How a nanobody fits the Dabb protein surface, told one variant at a time

The surface in question is a patch of mixed character: greasy side chains, an acidic residue, a lysine and some small polar groups lie close together, mostly on helices, with a loop at one edge. It belongs to a Dabb family protein from Actinomycetes, and the binder laid over it is a nanobody. Structures and outcomes alike are computed: each verdict on binding rests on how an interface scores in a predicted structure, and nothing here is measured.

Target sequence: MLRHIVLVKSDHPEVEKVLNDLPSLIGQVPGLVEVTVAQDHGSMNRGYDRLFILDFDGPDSLAGWDVHPVHTPIRDTLLALAELIVFDIEAGGDLRQSTPGATHGATEV

Starting nanobody sequence: QVQLQESGGGLVQAGGSLRLSCAASGSAVSDNAVTWYRQAPGKQREWVATMFVAIGPMYASSVEGRFTLSRDNAKNTVYLQMNSLKPEDTAVYYCNLVKNNVHYWGQGTQVTVSS

This is the structural model for those sequences.
Amino acid sequence: MLRHIVLVKSDHPEVEKVLNDLPSLIGQVPGLVEVTVAQDHGSMNRGYDRLFILDFDGPDSLAGWDVHPVHTPIRDTLLALAELIVFDIEAGGDLRQSTPGATHGATEV
Amino acid sequence: QVQLQESGGGLVQAGGSLRLSCAASGSAVSDNAVTWYRQAPGKQREWVATMFVAIGPMYASSVEGRFTLSRDNAKNTVYLQMNSLKPEDTAVYYCNLVKNNVHYWGQGTQVTVSS
Repeated sequence: MLRHIVLVKSDHPEVEKVLNDLPSLIGQVPGLVEVTVAQDHGSMNRGYDRLFILDFDGPDSLAGWDVHPVHTPIRDTLLALAELIVFDIEAGGDLRQSTPGATHGATEV
Repeated sequence: QVQLQESGGGLVQAGGSLRLSCAASGSAVSDNAVTWYRQAPGKQREWVATMFVAIGPMYASSVEGRFTLSRDNAKNTVYLQMNSLKPEDTAVYYCNLVKNNVHYWGQGTQVTVSS
């Protein structure tokens, strides 16, 4: 399962409305299995105090999201009104060093 | 608690029109996305259209140009205007509202389009 994680920095009320629309993507975006929208409760977020997570059943579904018609107005609104940091991670992965090809000094976790 | 009631279904000749209503209580349609789905006998439920809060209405390609969403906040109701109806549009139509990541469903309204 792939997690598409977006940290959001914005005070614009329209961004909040977009975030509240995201759970409705379930059932219309193929392979989207879970949506999380959350508020950071910490003080170290540098203004990125909202996040959302789109969980996809595989990489084909994440690629399908990139070209889905509903993605365009969401992306355009967020890019116009917010600063974003985007991660794509494998859900349930661990920090152990993989076999050959692991280059990120993962001698510790 | 959020409750949804669909209405406006019925029997109509091909080429005709119907307007479905999704009346909500326990949550405002101005603050929550409302989605129409439909299910024909023996088929999987399919997405029809969503009235998003921020990004406005979106439609499945099979209905775009024929179906139109609107919202009446005073009546707390989302409408689906269905024009140029085809026999393929025959289904039970369900509305759905999402609040706090929870989906709420109506009981459905039957639309039958005769050829």

Numbering runs straight along each chain as shown, not by an antibody scheme. In the starting model, the binder's CDR2 does much of the covering. Its Phe52 lies against target Asp21, Leu25, Gln28 and Val70, while Met58 rests on target Pro69 and Val70. Binder Ile55 meets target Pro73 and Ile74. Binder Val53 and Ala54 sit by target Lys17, and the backbone of each hydrogen-bonds to target Asp21. Binder Thr50 hydrogen-bonds to target Gln28. From CDR3, Val98 touches target Pro23 and Ser24. In the framework, Trp47 covers target Gln28, and the Tyr37 side chain hydrogen-bonds to the backbone of target Ile26.

Q: What does D31E + N100D do, with one replacement in CDR1 and one in CDR3?

A: The pair is predicted to leave binding essentially unchanged, and the best design so far stays as it is. Neither Asp31 nor Asn100 has a lasting contact with the target, and neither do Glu31 and Asp100. D31E keeps the negative charge and adds a little length; N100D adds a negative charge. With no target partner at either position, a small effect is unsurprising.

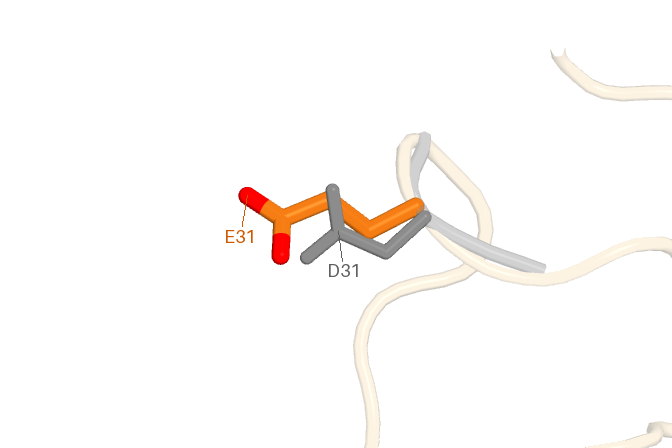
Close-up of D31E, with the old side chain gray and the new one orange; no target residue is close enough to be drawn in blue. In every panel, a dashed line is a polar contact in that particular model; some don't hold up in repeat predictions, and the text doesn't count them.

Q: What follows from F52K + N101W, which alters the middle of CDR2 and a CDR3 position?

A: This variant is predicted to weaken binding greatly and is set aside. Phe52 covers target Asp21, Leu25, Gln28 and Val70, whereas Asn101 only grazes target Pro23 and Val37. With both replacements the model finds no placement it trusts, so there are no new contacts to read. A likely factor is that lysine puts a charge where Phe52 had offered a greasy ring to Leu25 and Val70, but Trp101 arrives at the same time and may share the blame.

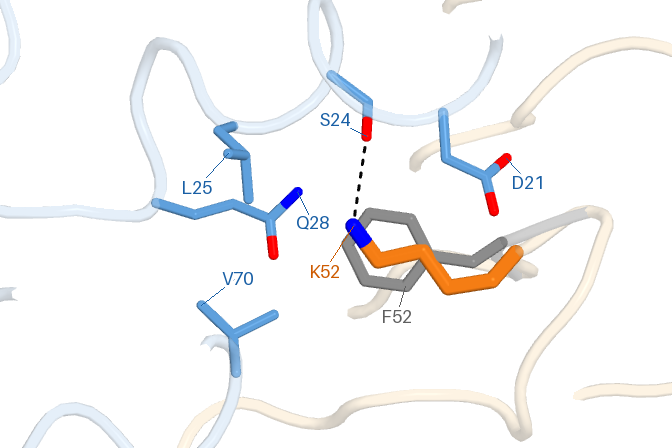
Close-up of F52K near target Asp21, Ser24, Leu25, Gln28 and Val70.

Q: How does N32H + A33S, two neighbouring replacements in CDR1, change the picture?

A: It is predicted to strengthen binding greatly, so both replacements are carried forward. Residue 32 has no steady target contact as either Asn or His. At 33, Ala only brushes target Asp21 and Ser24, while Ser forms a hydrogen bond to Asp21. A small hydroxyl group beside a polar residue is a sensible match, which makes A33S the easier half to explain. Still, the two are never separated, so the gain belongs to the pair.

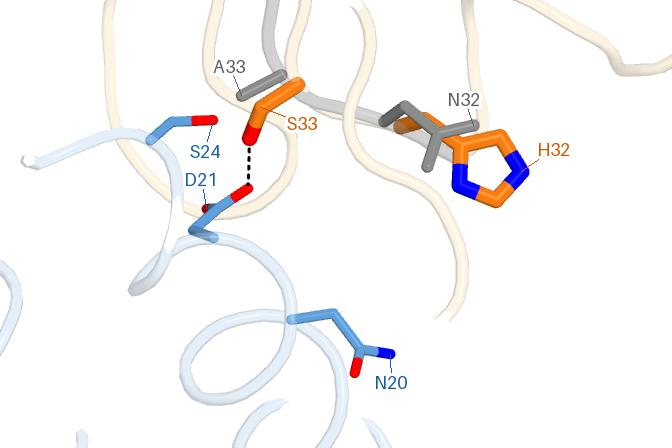
Close-up of N32H + A33S near target Asn20, Asp21 and Ser24.

Q: What happens with T50L + F52H, both in CDR2?

A: A large predicted weakening of binding; the best design so far is kept. Thr50 had hydrogen-bonded to target Gln28, and Phe52 had covered Asp21, Leu25, Gln28 and Val70. The variant has no dependable pose in which to look for replacements of those contacts. Leucine cannot make a side-chain hydrogen bond, which may be part of the cause, though the smaller, more polar His52 could matter as much.

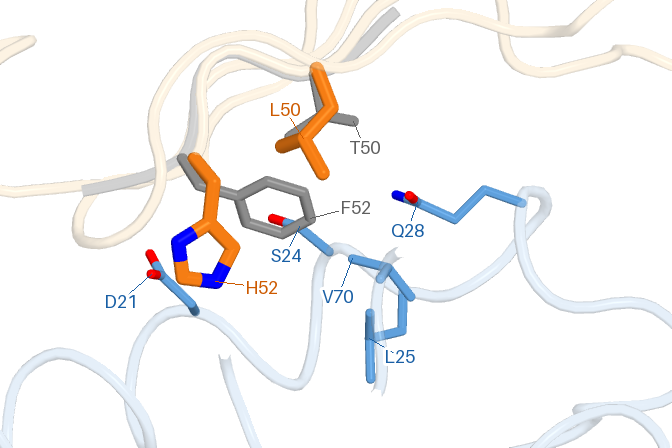
Close-up of T50L + F52H, laid onto the earlier design's pose, near target Asp21, Ser24, Leu25, Gln28 and Val70.

Q: What does M58Y do by itself, near the end of CDR2?

A: Alone, it is predicted to weaken binding greatly, and Met58 stays. The contacts do not say why: Met58 rests on target Val70, and Tyr58 rests there too. Both side chains can cover a greasy residue, so the drop has no clear explanation in the model.

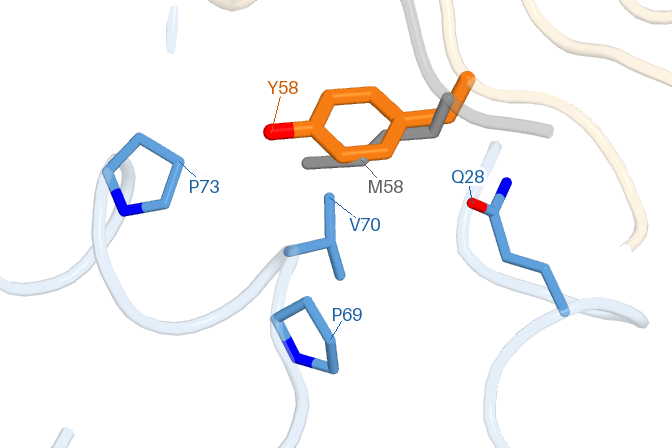
Close-up of M58Y near target Gln28, Pro69, Val70 and Pro73.

Q: What is the effect of T35N, a single replacement in CDR1?

A: Binding is predicted to strengthen plainly, and Asn35 joins the best design so far. Thr35 had only skimmed target Ser24; Asn35 hydrogen-bonds to it. Elsewhere, the side chain of binder His103 now hydrogen-bonds to the backbone of target Pro23. Asparagine's longer polar side chain probably suits Ser24 better, and because this replacement comes alone, the predicted gain can be assigned to it.

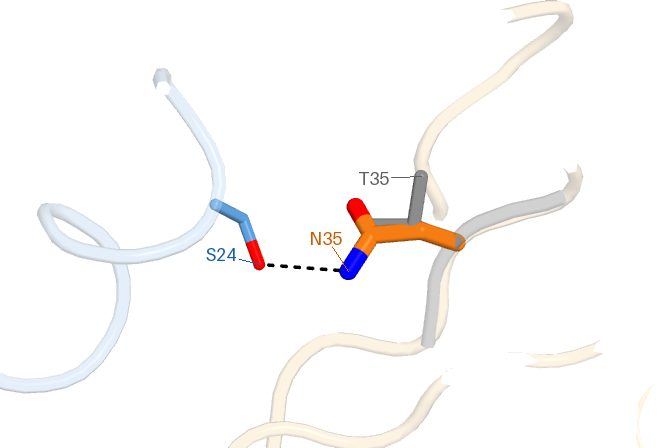
Close-up of T35N near target Ser24.

Q: What does N35T + N100D bring, with Thr back at 35 and Asp at 100?

A: The variant is predicted to weaken binding greatly and is not kept. Thr35 merely grazes target Ser24, so the hydrogen bond made by Asn35 is gone, along with the one from binder His103 to the backbone of Pro23. Binder Asn101 also leaves Pro23, although Phe52 gains contact with Gln28. Position 100 touches nothing steadily before or after. The loss of Asn35's polar contact is the likelier cause, but N100D is not tested alone.

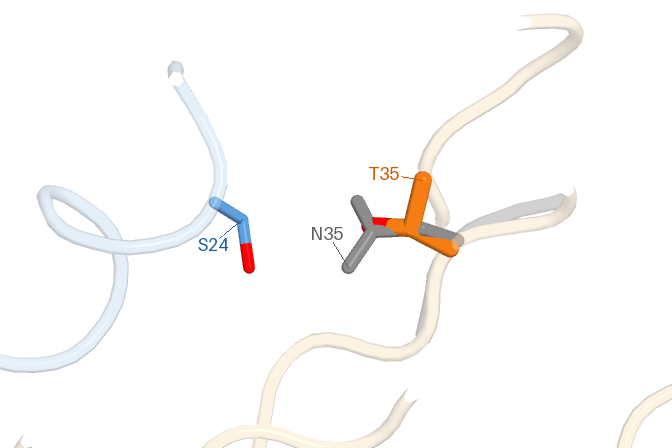
Close-up of N35T near target Ser24.

Q: What does P57T + M58Y do, placing Tyr at 58 together with a new neighbour?

A: The pair is predicted to strengthen binding plainly, and both replacements are carried forward. Residue 57 has no steady target contact as Pro or Thr, and residue 58 stays on target Val70 throughout. The changes appear nearby: Phe52 now reaches Gln28, and Ile55 packs against Asp21 while its backbone hydrogen-bonds to that residue. Losing proline's rigid ring may let the loop settle differently. M58Y did poorly alone, but that was before Asn35 was in place, so P57T is not proven to be what makes the difference.

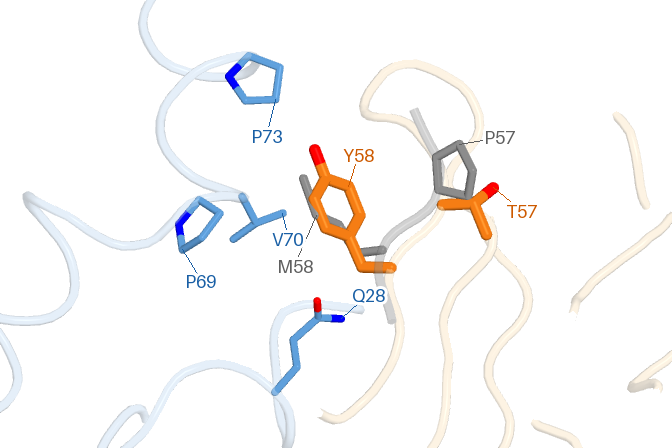
Close-up of P57T + M58Y near target Gln28, Pro69, Val70 and Pro73.

Q: How does N35E + V98M fare, with one replacement in CDR1 and one in CDR3?

A: Poorly: it is predicted to weaken binding greatly, and the best design so far stands. Asn35 had hydrogen-bonded to target Ser24, and Val98 had rested on target Pro23. The variant's position on the target cannot be modelled with confidence, so neither contact can be followed. Glu35 brings a negative charge where a neutral side chain had been working, a plausible problem, but the longer Met98 may contribute.

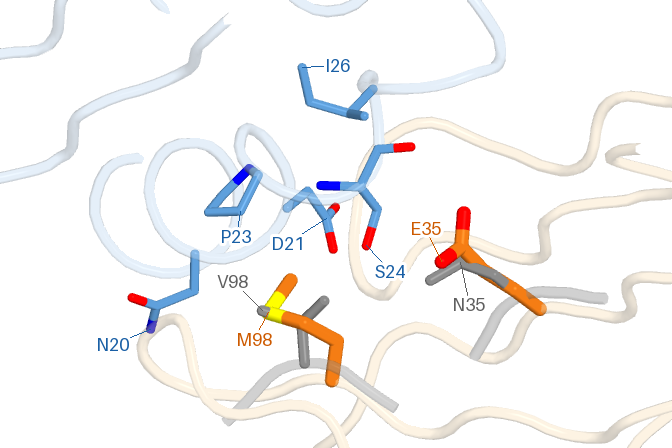
Close-up of N35E + V98M near target Asn20, Asp21, Pro23, Ser24 and Ile26.

Q: What does I55D do in CDR2?

A: It is predicted to weaken binding greatly, and Ile55 remains. Ile55 packs against target Asp21, Pro73 and Ile74, and its backbone hydrogen-bonds to Asp21. Asp55 keeps only a glancing touch on Pro73. Binder Phe52 also loses Gln28, and binder Asn101 loses its contacts with Val37. The likely reason is charge: a negative side chain suits neither greasy Pro73 and Ile74 nor the acidic Asp21.

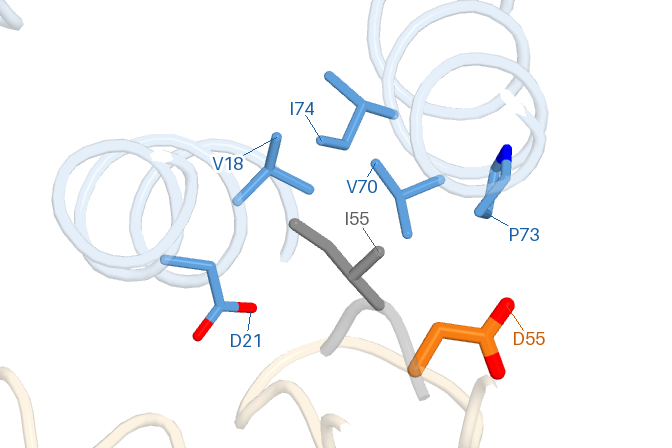
Close-up of I55D near target Val18, Asp21, Val70, Pro73 and Ile74.

Q: And I55F, at the same position but with an aromatic side chain?

A: This one is predicted to weaken binding too, plainly though less severely than I55D, and it is not adopted. Phe55 still lies against target Asp21, Pro73 and Ile74, and adds Val18. What disappears is the backbone hydrogen bond to Asp21. The bulkier ring may push the loop slightly out of place, so greasy contact alone does not make a replacement equal to Ile.

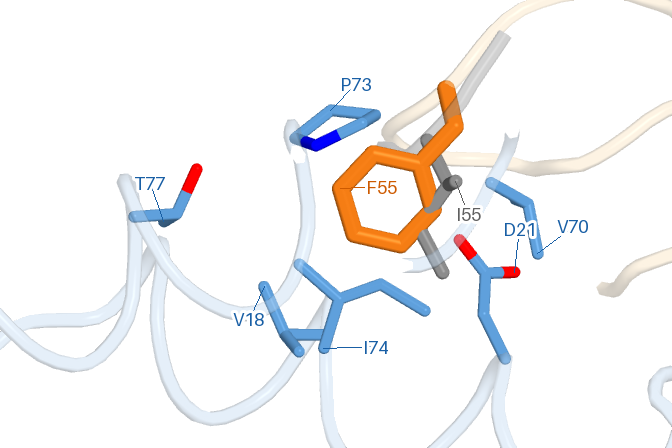
Close-up of I55F near target Val18, Asp21, Val70, Pro73, Ile74 and Thr77.

Q: What comes of V98Y, a single replacement in CDR3?

A: A large predicted weakening of binding, so Val98 is retained. Val98 is a compact greasy side chain resting on target Pro23. With Tyr there, the model no longer gives a trustworthy arrangement of the two proteins. Tyrosine is much larger, and the space beside Pro23 may simply not admit it.

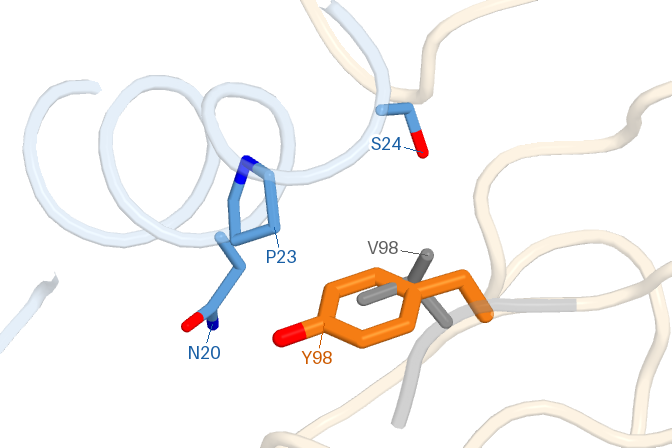
Close-up of V98Y near target Asn20, Pro23 and Ser24.

Q: What does S33D + F52P do, changing CDR1 and CDR2 together?

A: It is predicted to weaken binding greatly and is dropped. Ser33, in the best design so far, hydrogen-bonds to target Ser24; Phe52 covers Asp21, Ser24, Leu25, Gln28 and Val70. No reliable pose remains once both are replaced. Proline lacks the large aromatic ring that did this covering, a probable part of the loss, but the charge on Asp33 cannot be ruled out.

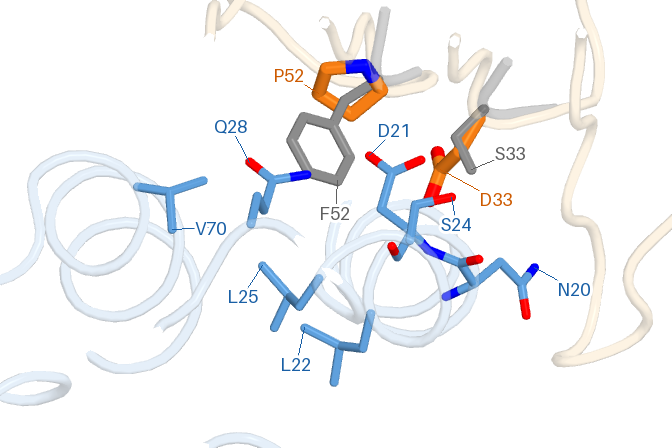
Close-up of S33D + F52P, laid onto the earlier design's pose, near target Asp21, Ser24, Leu25, Gln28 and Val70.

Q: How does V53L + N101K behave, with replacements in CDR2 and CDR3?

A: Binding is predicted to weaken plainly, and neither replacement is kept. Leu53 preserves the backbone hydrogen bond to target Asp21 but loses Val53's packing on Lys17. Asn101 had touched Pro23 and Val37, with its side chain hydrogen-bonding to the backbone of Val37; Lys101 keeps only the packing on Val37. Binder Ile55 also stops packing on Asp21. Lysine's charge may sit badly beside greasy Val37, though the two replacements cannot be told apart.

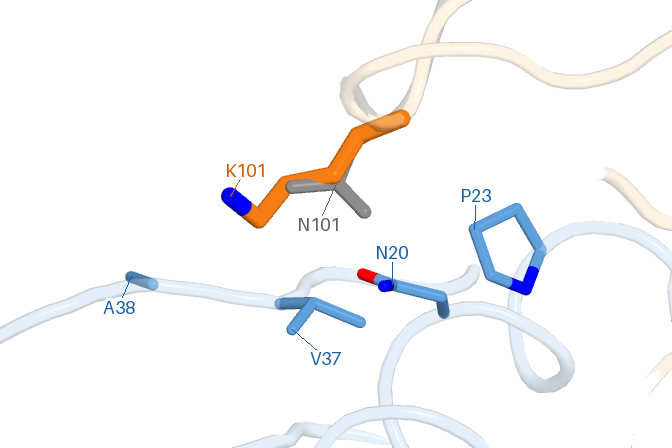
Close-up of N101K near target Asn20, Pro23, Val37 and Ala38.

Q: What does A54L + Y58M do, both in CDR2?

A: The predicted effect is a large weakening of binding, and the best design so far is unchanged. Leu54 keeps its backbone hydrogen bond to target Asp21 and its contact with Val18, but trades Lys17 for Thr77. Met58 stays on Val70 and adds Gln28. Further off, Tyr37 loses its hydrogen bond to the backbone of Ile26, Trp47 loses Gly27 and Phe52 loses Gln28. New contacts do appear, from Asp31 to Asn20 and from Ile55 to Val70. Leucine's extra bulk may shift the binder, but Y58M could be equally responsible.

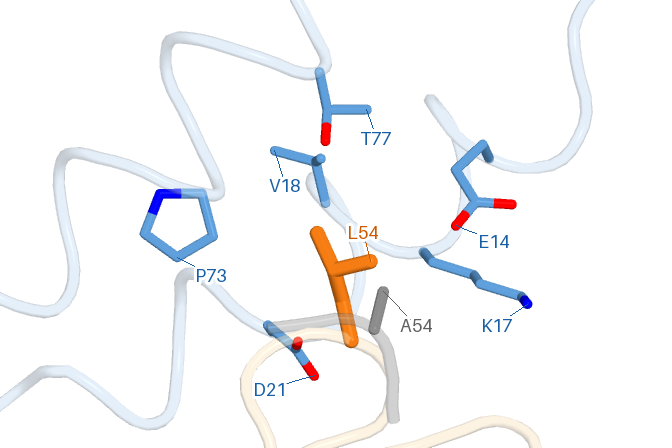
Close-up of A54L near target Glu14, Lys17, Val18, Asp21, Pro73 and Thr77.

Q: What about N101A + V102R, adjacent replacements in CDR3?

A: Binding is predicted to stay about the same, so the best design so far is not replaced. Ala101 barely reaches target Pro23 and Val37, and the hydrogen bond to the backbone of Val37 is gone. Residue 102 has no steady target contact as Val or Arg. Asn101's contacts therefore seem to add little, unless Arg102 makes up for them in a way the contacts do not show.

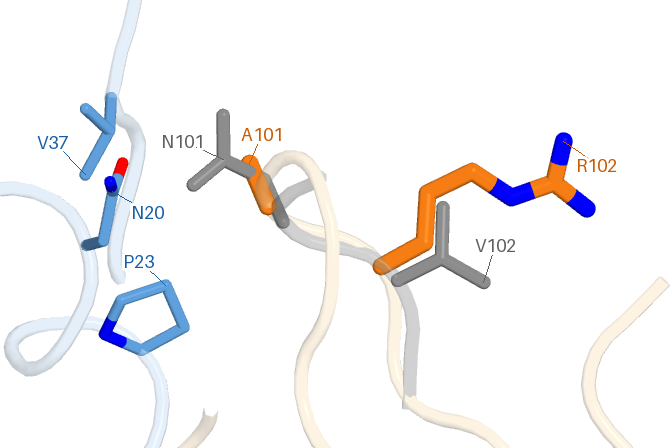
Close-up of N101A + V102R near target Asn20, Pro23 and Val37.

Q: What does S33K + V98L do, in CDR1 and CDR3?

A: It is predicted to weaken binding greatly, and both original residues stay. Ser33 had hydrogen-bonded to target Ser24 and Val98 had rested on Pro23; the variant yields no pose firm enough to show what takes their place. Lys33 is long and charged where a small neutral side chain had fitted, a likely source of trouble. Leu98 is a milder change, but its share is unknown.

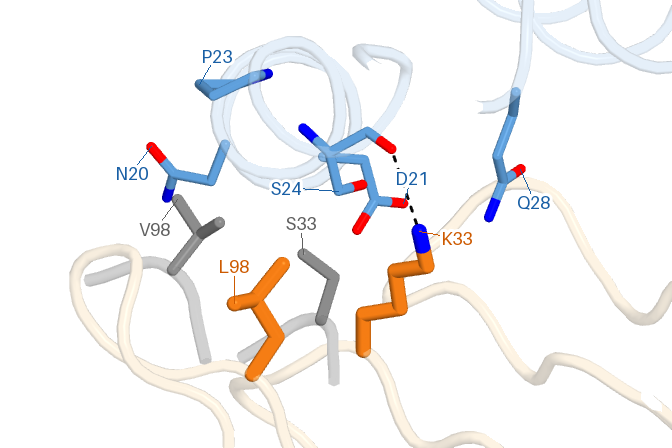
Close-up of S33K + V98L near target Asn20, Asp21, Pro23, Ser24 and Gln28.

Q: And S33T + N35T, which puts threonine at both CDR1 contact positions?

A: This variant is predicted to weaken binding greatly and is not carried forward. Ser33 and Asn35 both hydrogen-bond to target Ser24, and the model offers no settled pose to show whether either threonine does so. Thr33 still has a hydroxyl group, so the loss of Asn35's longer polar side chain is the easier suspect, in keeping with the earlier variants at 35. The pair leaves the question open.

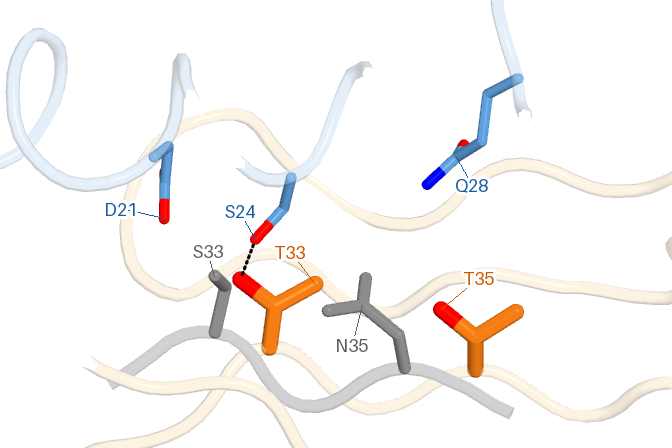
Close-up of S33T + N35T near target Asp21, Ser24 and Gln28.

The overall best design therefore carries N32H + A33S + T35N + P57T + M58Y, and is predicted to bind far more strongly than the starting one.

Final nanobody sequence: QVQLQESGGGLVQAGGSLRLSCAASGSAVSDHSVNWYRQAPGKQREWVATMFVAIGTYYASSVEGRFTLSRDNAKNTVYLQMNSLKPEDTAVYYCNLVKNNVHYWGQGTQVTVSS

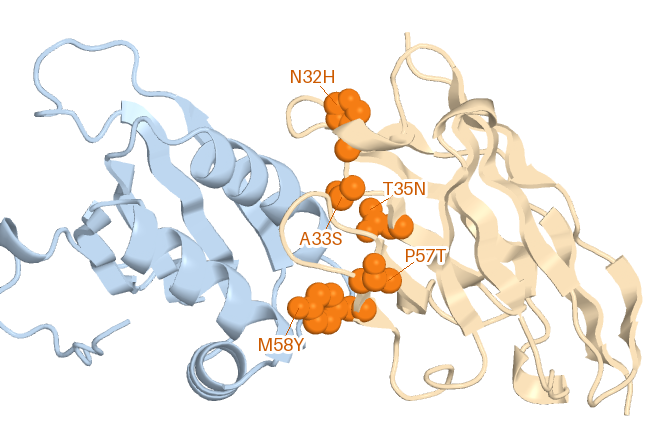
The whole final complex, with the target pale blue, the binder pale orange and the side chains that differ from the start shown as orange spheres.

What does this target want from a binder? The predictions favor small or medium neutral polar side chains facing target Ser24. Asn at 35 has the clearest support, since T35N helps by itself. Ser at 33 fits the same pattern, but it arrives with N32H, and Asp, Lys and Thr there are only tried alongside other replacements.

Around target Leu25, Gln28 and Val70, the predictions favor the broad greasy ring of Phe52. Lys, His and Pro all accompany large losses, though always in pairs. Beside target Asp21, Pro73 and Ile74, Ile55 is best kept: on their own, Asp is much worse and Phe plainly worse. Against target Pro23, compact Val98 is favored; Tyr alone is much worse, while Met and Leu fail only in company.

Other positions call for more caution. Tyr58 over target Val70 is favored together with Thr57, not as a lone replacement in the earlier design. Thr50, Val53 and Ala54 are sensible to keep, since variants that change them lose ground, but none is tested singly. Asn101 looks more open to trimming, given the neutral result of N101A + V102R. Positions 31 and 100 have little steady contact, and changing both together matters little in the starting design.

What to avoid, then, is charge at 33, 35, 52 or 55, and added bulk at 55 or 98. The evidence is firmest at 55 and for Tyr98, where single replacements isolate the effect. All of this describes what the predictions favor; whether any of these designs really binds remains unknown.